Designing a minibinder against a Thermotogales fibronectin type III-like protein

Our target is a fibronectin type III-like domain-containing protein from Thermotogales, and we may be looking at just one domain of it.

Here is its sequence: MEYRYYDTFGVEPLLEFGYGLSYKTFEYSNLNLEKDKEKIKVEFDVKNVGKISGKEIAQIYVKALKGKIDKPFQELKGFHKTKLLQPGELEHVNILIPINNLASFCNVGWVVEKGEYVIRIGASSRDIRLEGRVKI

The site lies mostly on beta strands, bordered by loops and a little helix. We approach it with a helical minibinder of 91 residues.

The binder starts as: MSREALEDLADLAARFQADENLSIDFFRVVSLLELYFRDGRNPEEQIRKAIRTLLEKSGLSESRAEELKAAFREFFSRHGFDEEFLRSLLR

Predicted starting complex, target first:
Amino acid sequence: MEYRYYDTFGVEPLLEFGYGLSYKTFEYSNLNLEKDKEKIKVEFDVKNVGKISGKEIAQIYVKALKGKIDKPFQELKGFHKTKLLQPGELEHVNILIPINNLASFCNVGWVVEKGEYVIRIGASSRDIRLEGRVKI
Amino acid sequence: MSREALEDLADLAARFQADENLSIDFFRVVSLLELYFRDGRNPEEQIRKAIRTLLEKSGLSESRAEELKAAFREFFSRHGFDEEFLRSLLR
């Protein structure tokens, strides 16, 4: 229930011209997050819902909900370039993010803050299609 | 970070990430690049150190490590890093 609310987070295009040429030609769905001691397994589907074949670069941003480090709102921590997807074709994406990759650079070096993180998946930093939470 | 830069980094990652242990250190470089391109912060020394760490921990042969260094040099040249940074990357 709470999971579904975050997974279906809708995103409207902000700029018609640049984004209107290819925005929403790919649909993201079925986010699943699993975590063990060392990594986060991020799974989701990318489907070409347009009329022209193409590749998508799915981007994974991570945001710490209660961070003490002066750092960006979210940080790019993963990405995946799909194969060439025909109209209607879907690719299952499986990305492993080591927990040490959640480290942010600060004055004392790379630090992994404990706490809750939001995993944000989308076509750009401003075009987020799926969200989920994980505790570290 | 522009789509072109992200695509170049994805292609670079595909070239070097098969069974090598690159993921942690590579994405630390990516995080610093995003900070530079998005926020205008100048973490050039931190980027250089991260790339050095990546090369040292990669398990790549000396020739493959030089290939990866050259690929980063091409990326930085193409995406607006200045000649002083590029020159220092060789050190």

At the outset, the binder's first helix rests L6 and A10 against target F79 and pairs E7 and D11 with target K81. Its second helix lies along target E75 to F79. Every structure here is computed, and we judge binding by how a prediction model scores the interface, with no laboratory measurement. Each design is built from, and compared with, the best one so far, which we call the reference.

1. We begin with F27M, and the modelled interface improves. In the second helix, methionine covers the same target residues as phenylalanine: K77, G78 and F79. Its flexible chain may fit this strand more easily than a rigid ring. Elsewhere, binder R3 gains polar contacts with target K55 and E56, while some second-helix contacts disappear. This becomes the reference.

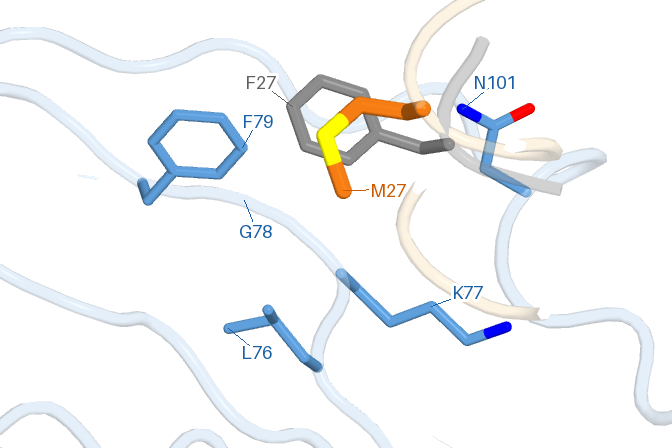
F27M is shown beside target K77, G78 and F79, with the old side chain gray, the new one orange and target residues blue. These views use one predicted model apiece and draw its polar contacts as dashes; only those that persist from model to model count as bonds in the text.

2. With E7H and D11H, predicted affinity decreases sharply. In the reference, E7 lies against target I57 and D11 forms a salt bridge with target K81. With the histidines, the binder cannot be placed reliably. Removing negative charge near a lysine is a plausible cause, though we cannot separate the two changes.

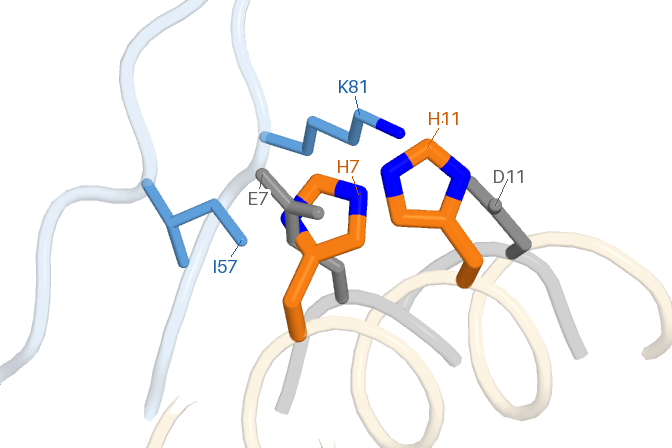
E7H and D11H are laid onto the earlier pose, near target I57 and K81.

3. The combination A10E, I24S and M27Q is expected to hurt badly. The original residues touch target F79 and K81, P98, and K77 to F79, respectively. All three become more polar, and no dependable binding arrangement emerges, perhaps because this surface needs nonpolar partners.

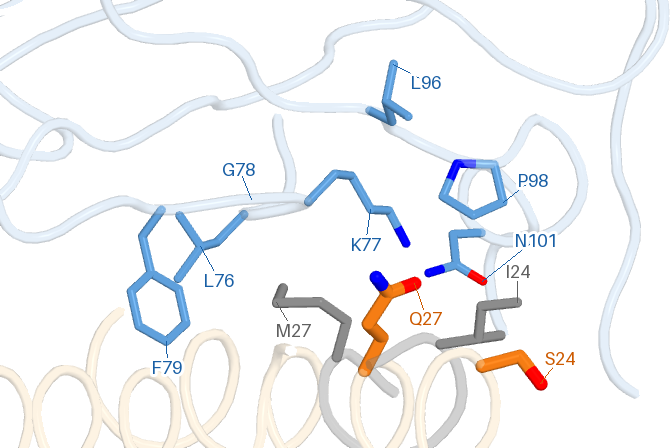
M27Q and I24S are laid onto the earlier pose, near target K77, F79 and P98.

4. Next come E7R, S31H and L32W, which are far inferior by the score. Beforehand, E7 meets target I57, S31 hydrogen-bonds to the backbone of target L76, and L32 meets target W110. Afterward, the binder's placement is uncertain. Charge reversal, added bulk or loss of the serine hydroxyl could each contribute.

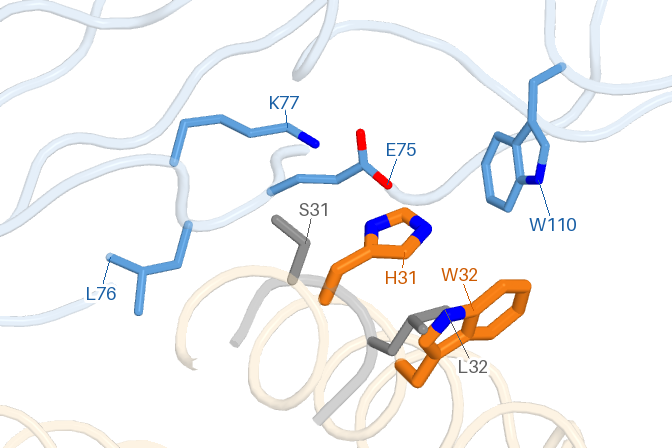
S31H and L32W appear with target E75, L76, K77 and W110.

5. Pairing E7D with E20P increases predicted affinity. D7 keeps the contact with target I57 and adds a salt bridge to K81. In the binder's loop, P20 rests on target F79, whereas E20 had no consistent partner. The binder shifts, bringing its N21 and L22 onto the target. Proline may stiffen the loop usefully, but neither change is isolated. We carry both forward.

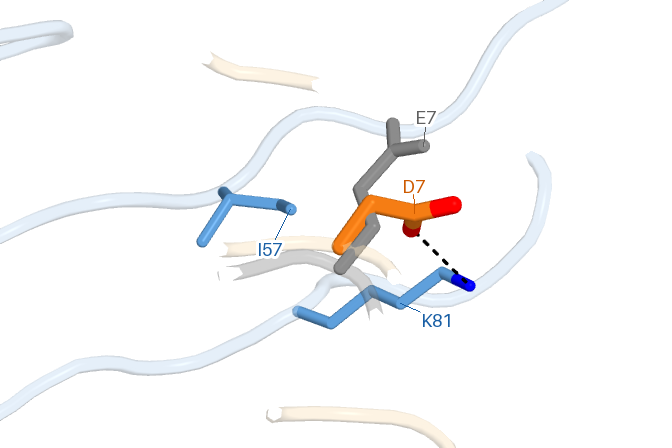
E7D is shown next to target I57 and K81.

6. The design with D7E, I24L and E34Y is superior by the score. The restored glutamate retains target I57 and the K81 salt bridge, and also lies against that lysine. Position 24 trades target N100 for W110 while keeping N101. Position 34 keeps target L76 but leaves Y61 for Q59, where the tyrosine offers both packing and a hydrogen bond. The binder moves again, so that its L9 and A13 reach target F79 as P20 leaves it. We cannot divide the credit, and all three changes enter the reference.

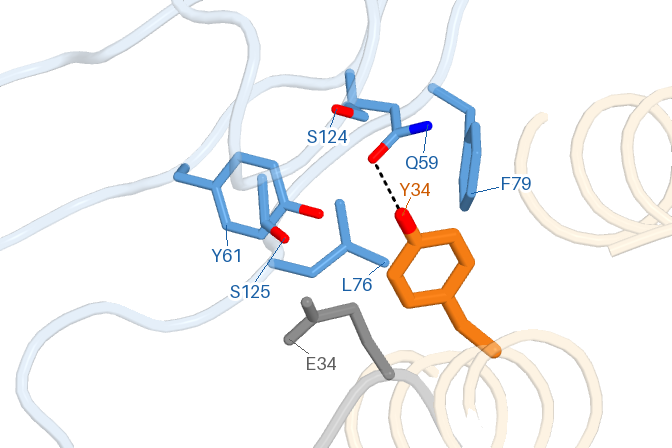
E34Y is shown among target residues including Q59, Y61 and L76.

7. D39E leaves predicted binding essentially unchanged. Neither acid makes a lasting target contact from this second-helix position, so the extra length probably has little to act on. We keep D39.

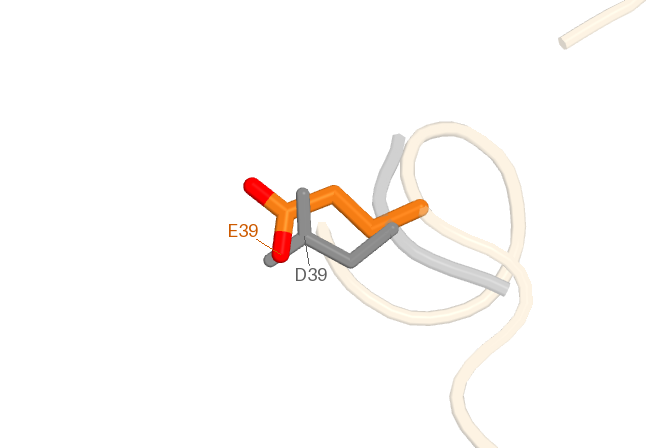
D39E is shown with no target residue close enough to draw.

8. Y34D comes out about level by the score. Aspartate still touches target L76, but hydrogen-bonds to Y61 in place of Q59. The binder repositions, gaining contacts through its M1 and losing those of L9 and A13 with target F79. These gains and losses may cancel, and the ring appears dispensable. The reference keeps Y34.

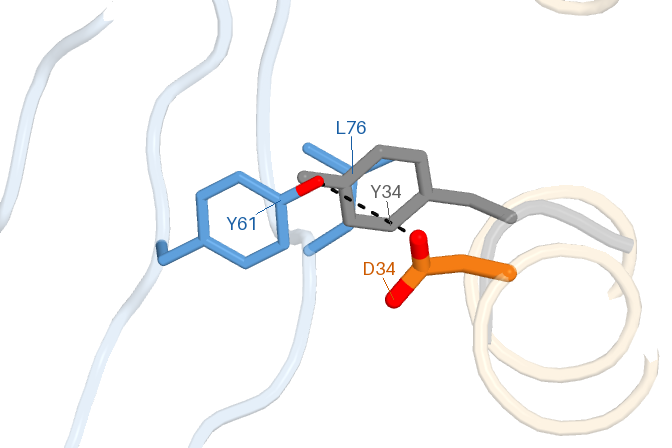
Y34D appears near target Y61 and L76, with the old binder laid onto the new pose.

9. D11N is predicted to impair binding. The salt bridge to target K81 becomes a hydrogen bond, and binder E7 loses its own bridge to that lysine. Asparagine is nearly the same size as aspartate but neutral, so this single change suggests that the charge itself matters. D11 stays.

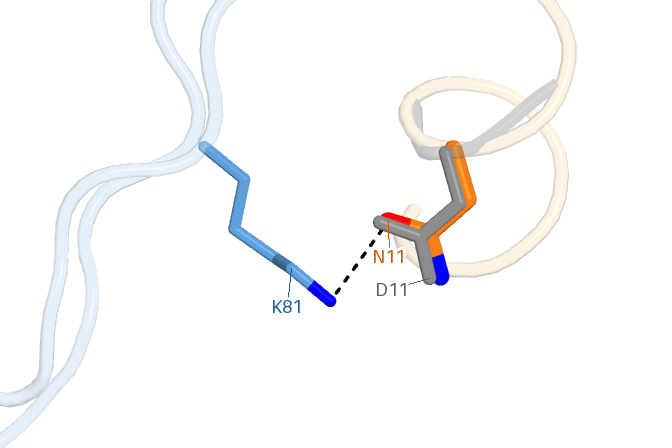
D11N is shown beside target K81.

10. With K49L and E84S, the modelled interface holds steady. These positions, in the third and fifth helices, have no regular contact with the target before or after, which probably explains the indifference. Neither change is kept.

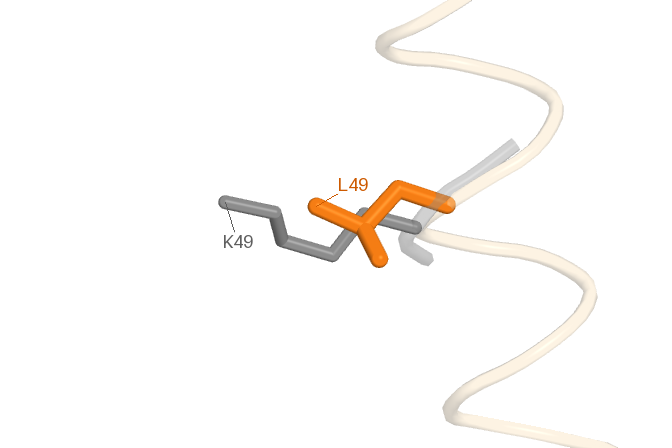
K49L is shown with no target residue within drawing distance.

11. Under E7R, the modelled interface deteriorates severely. Glutamate had rested on target I57 and K81 and paired with the lysine's charge; arginine yields no trustworthy pose. A longer, positive side chain beside a positive lysine is the likely trouble. This change could also have contributed to the result of design 4.

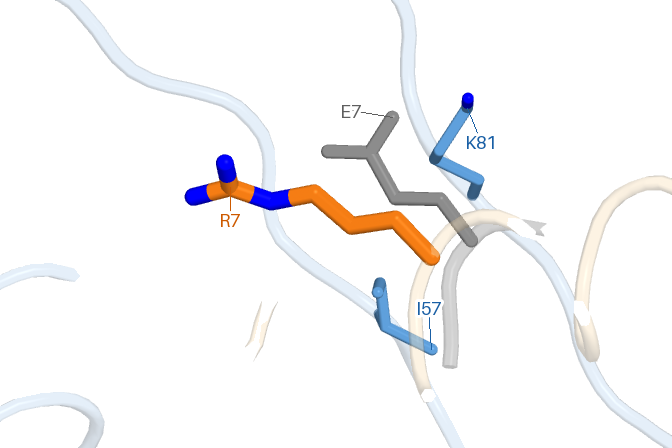
E7R appears alongside target I57 and K81.

12. Together, L6M, D39E and Q46P are expected to hurt. L6 touches target I57 and F79, whereas methionine here retains only F79. Positions 39 and 46 have no stable target partner either way. Since D39E alone made little difference, suspicion falls on the lost packing or on proline disturbing the third helix.

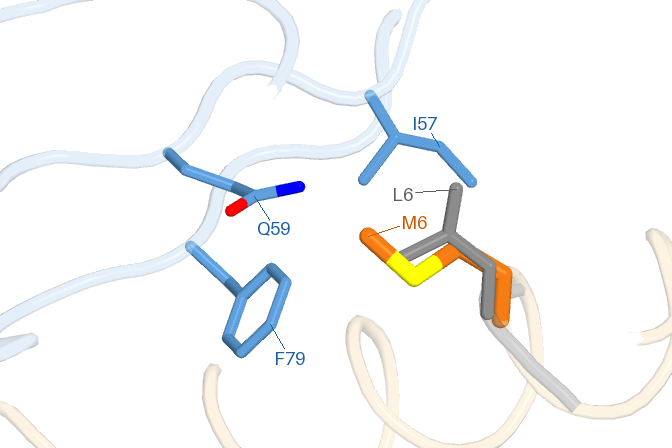
L6M is shown with target I57, Q59 and F79.

13. For M27R with Y34L, predicted affinity decreases greatly. In the reference, M27 lies on target L76 and K77, and Y34 engages target Q59 and L76. The variant's position is too uncertain for us to read contacts. Because position 34 tolerated aspartate, arginine near the positive target K77 is a reasonable suspect. However, leucine also lacks the side-chain hydrogen bonding that tyrosine and aspartate share.

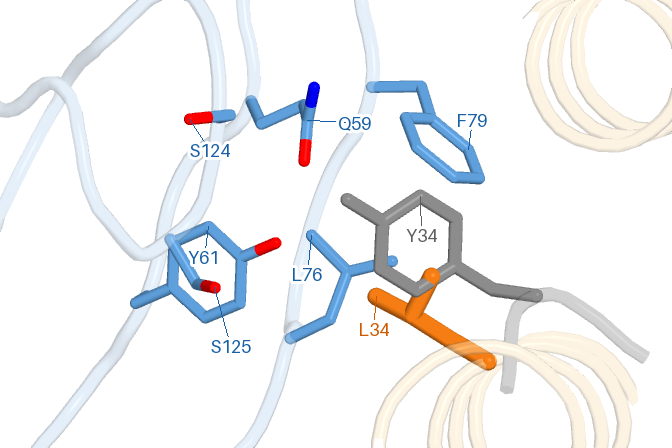
Y34L is drawn with target residues including Q59, Y61 and L76.

14. A18P is far inferior by the score. This loop alanine only grazes target L96 and P98, and proline makes no persistent contact. Yet the binder shifts: despite some new packing, its E7 loses target K81 and its A13 loses target F79. Proline may restrict the loop in a way that displaces the first helix.

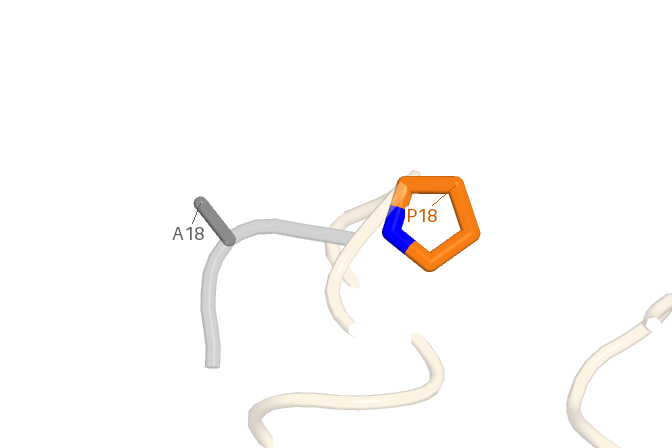
A18P is shown with the old binder laid onto the new pose and no target residue near enough to draw.

15. When we combine L6M and L24A, the modelled interface deteriorates. Methionine preserves the contacts with target I57 and F79, while alanine keeps target N101 but no longer reaches W110. Binder P20 picks up target P98. Losing nonpolar contact with the tryptophan may be costly, although L6M could share the blame.

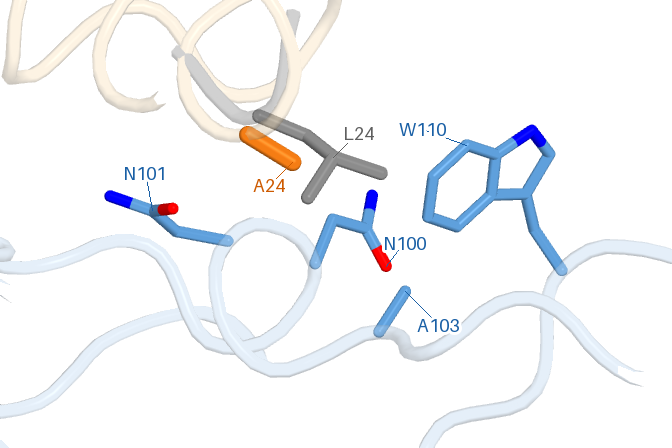
L24A appears with target N100, N101, A103 and W110.

16. L6M plus E7D is predicted to impair binding. Methionine again meets target I57 and F79, and binder A10 gains I57. The shorter acid only brushes target I57 and K81, without the salt bridge. Aspartate did form that bridge in design 5, so its reach seems to depend on the pose and its neighbors.

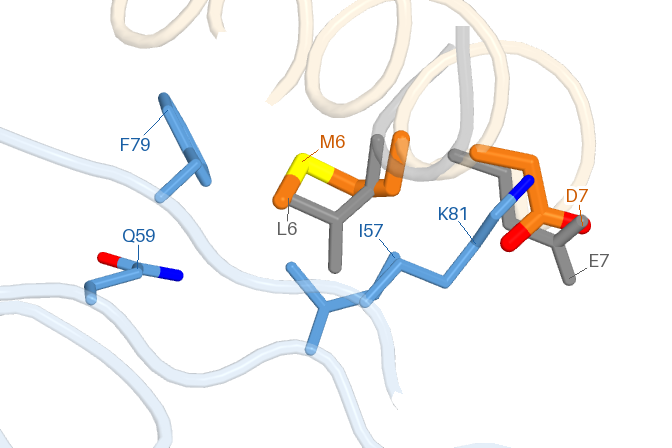
L6M and E7D are shown with target I57, Q59, F79 and K81.

17. A18K is expected to hurt a great deal. Like alanine, lysine only skims target L96 and P98, and it also brushes N94. Binder P20 gains target P98, but E7 loses its salt bridge to target K81 and Q17 leaves target G78. The local contacts do not explain so large an effect. Both replacements of A18 break the E7 bridge, which suggests an indirect influence on how the binder sits.

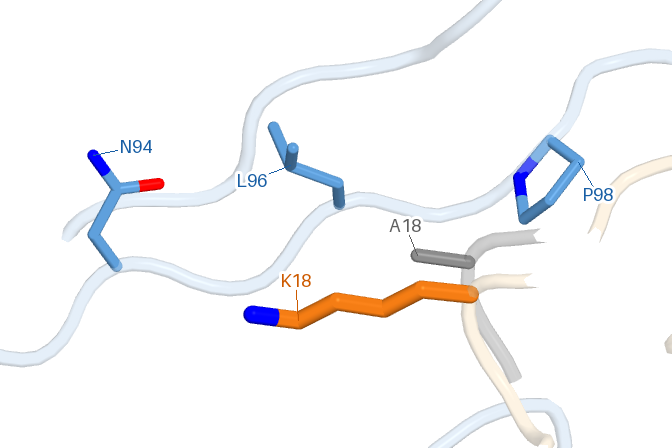
A18K is shown near target N94, L96 and P98.

The best design overall is design 6, which is far superior to the start by the score and has a confidently predicted interface. It carries E20P, I24L, F27M and E34Y, with position 7 back at its original glutamate.

Its sequence is: MSREALEDLADLAARFQADPNLSLDFMRVVSLLYLYFRDGRNPEEQIRKAIRTLLEKSGLSESRAEELKAAFREFFSRHGFDEEFLRSLLR

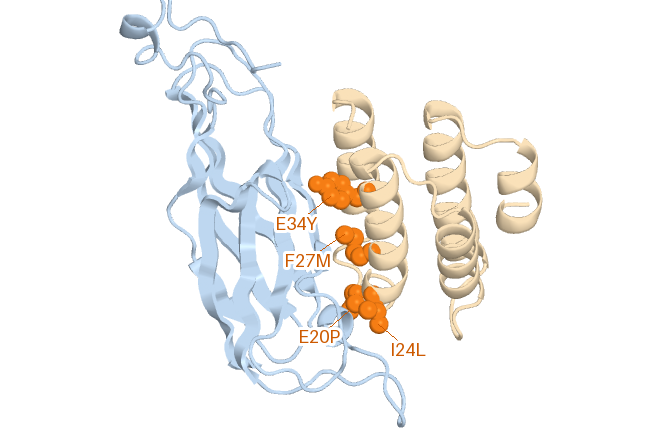
The final complex shows the target in pale blue and the binder in pale orange, with side chains that differ from the start as orange spheres.

So what does this target want from a binder? On the first helix, the predictions favor acids at positions 7 and 11 facing target K81, with glutamate apparently the better length at 7 in the final pose. They favor a nonpolar patch around target F79, supplied by binder L6, L9, A10, A13 and V30. Binder R3, Q17 and S31 add hydrogen bonds to the target's backbone, though none is tested alone.

On the second helix, the predictions favor methionine at 27, against target L76 and K77, and probably a nonpolar residue at 24 large enough to reach target W110. Position 34 is more permissive, accepting tyrosine or aspartate, each with a hydrogen-bonding partner.

The same predictions argue against arginine at 7, removing the charge at 11, and proline or lysine in place of the loop's A18. More tentatively, since these changes come only in combinations, they discourage methionine at 6 and polar replacements at 10, 24 and 27.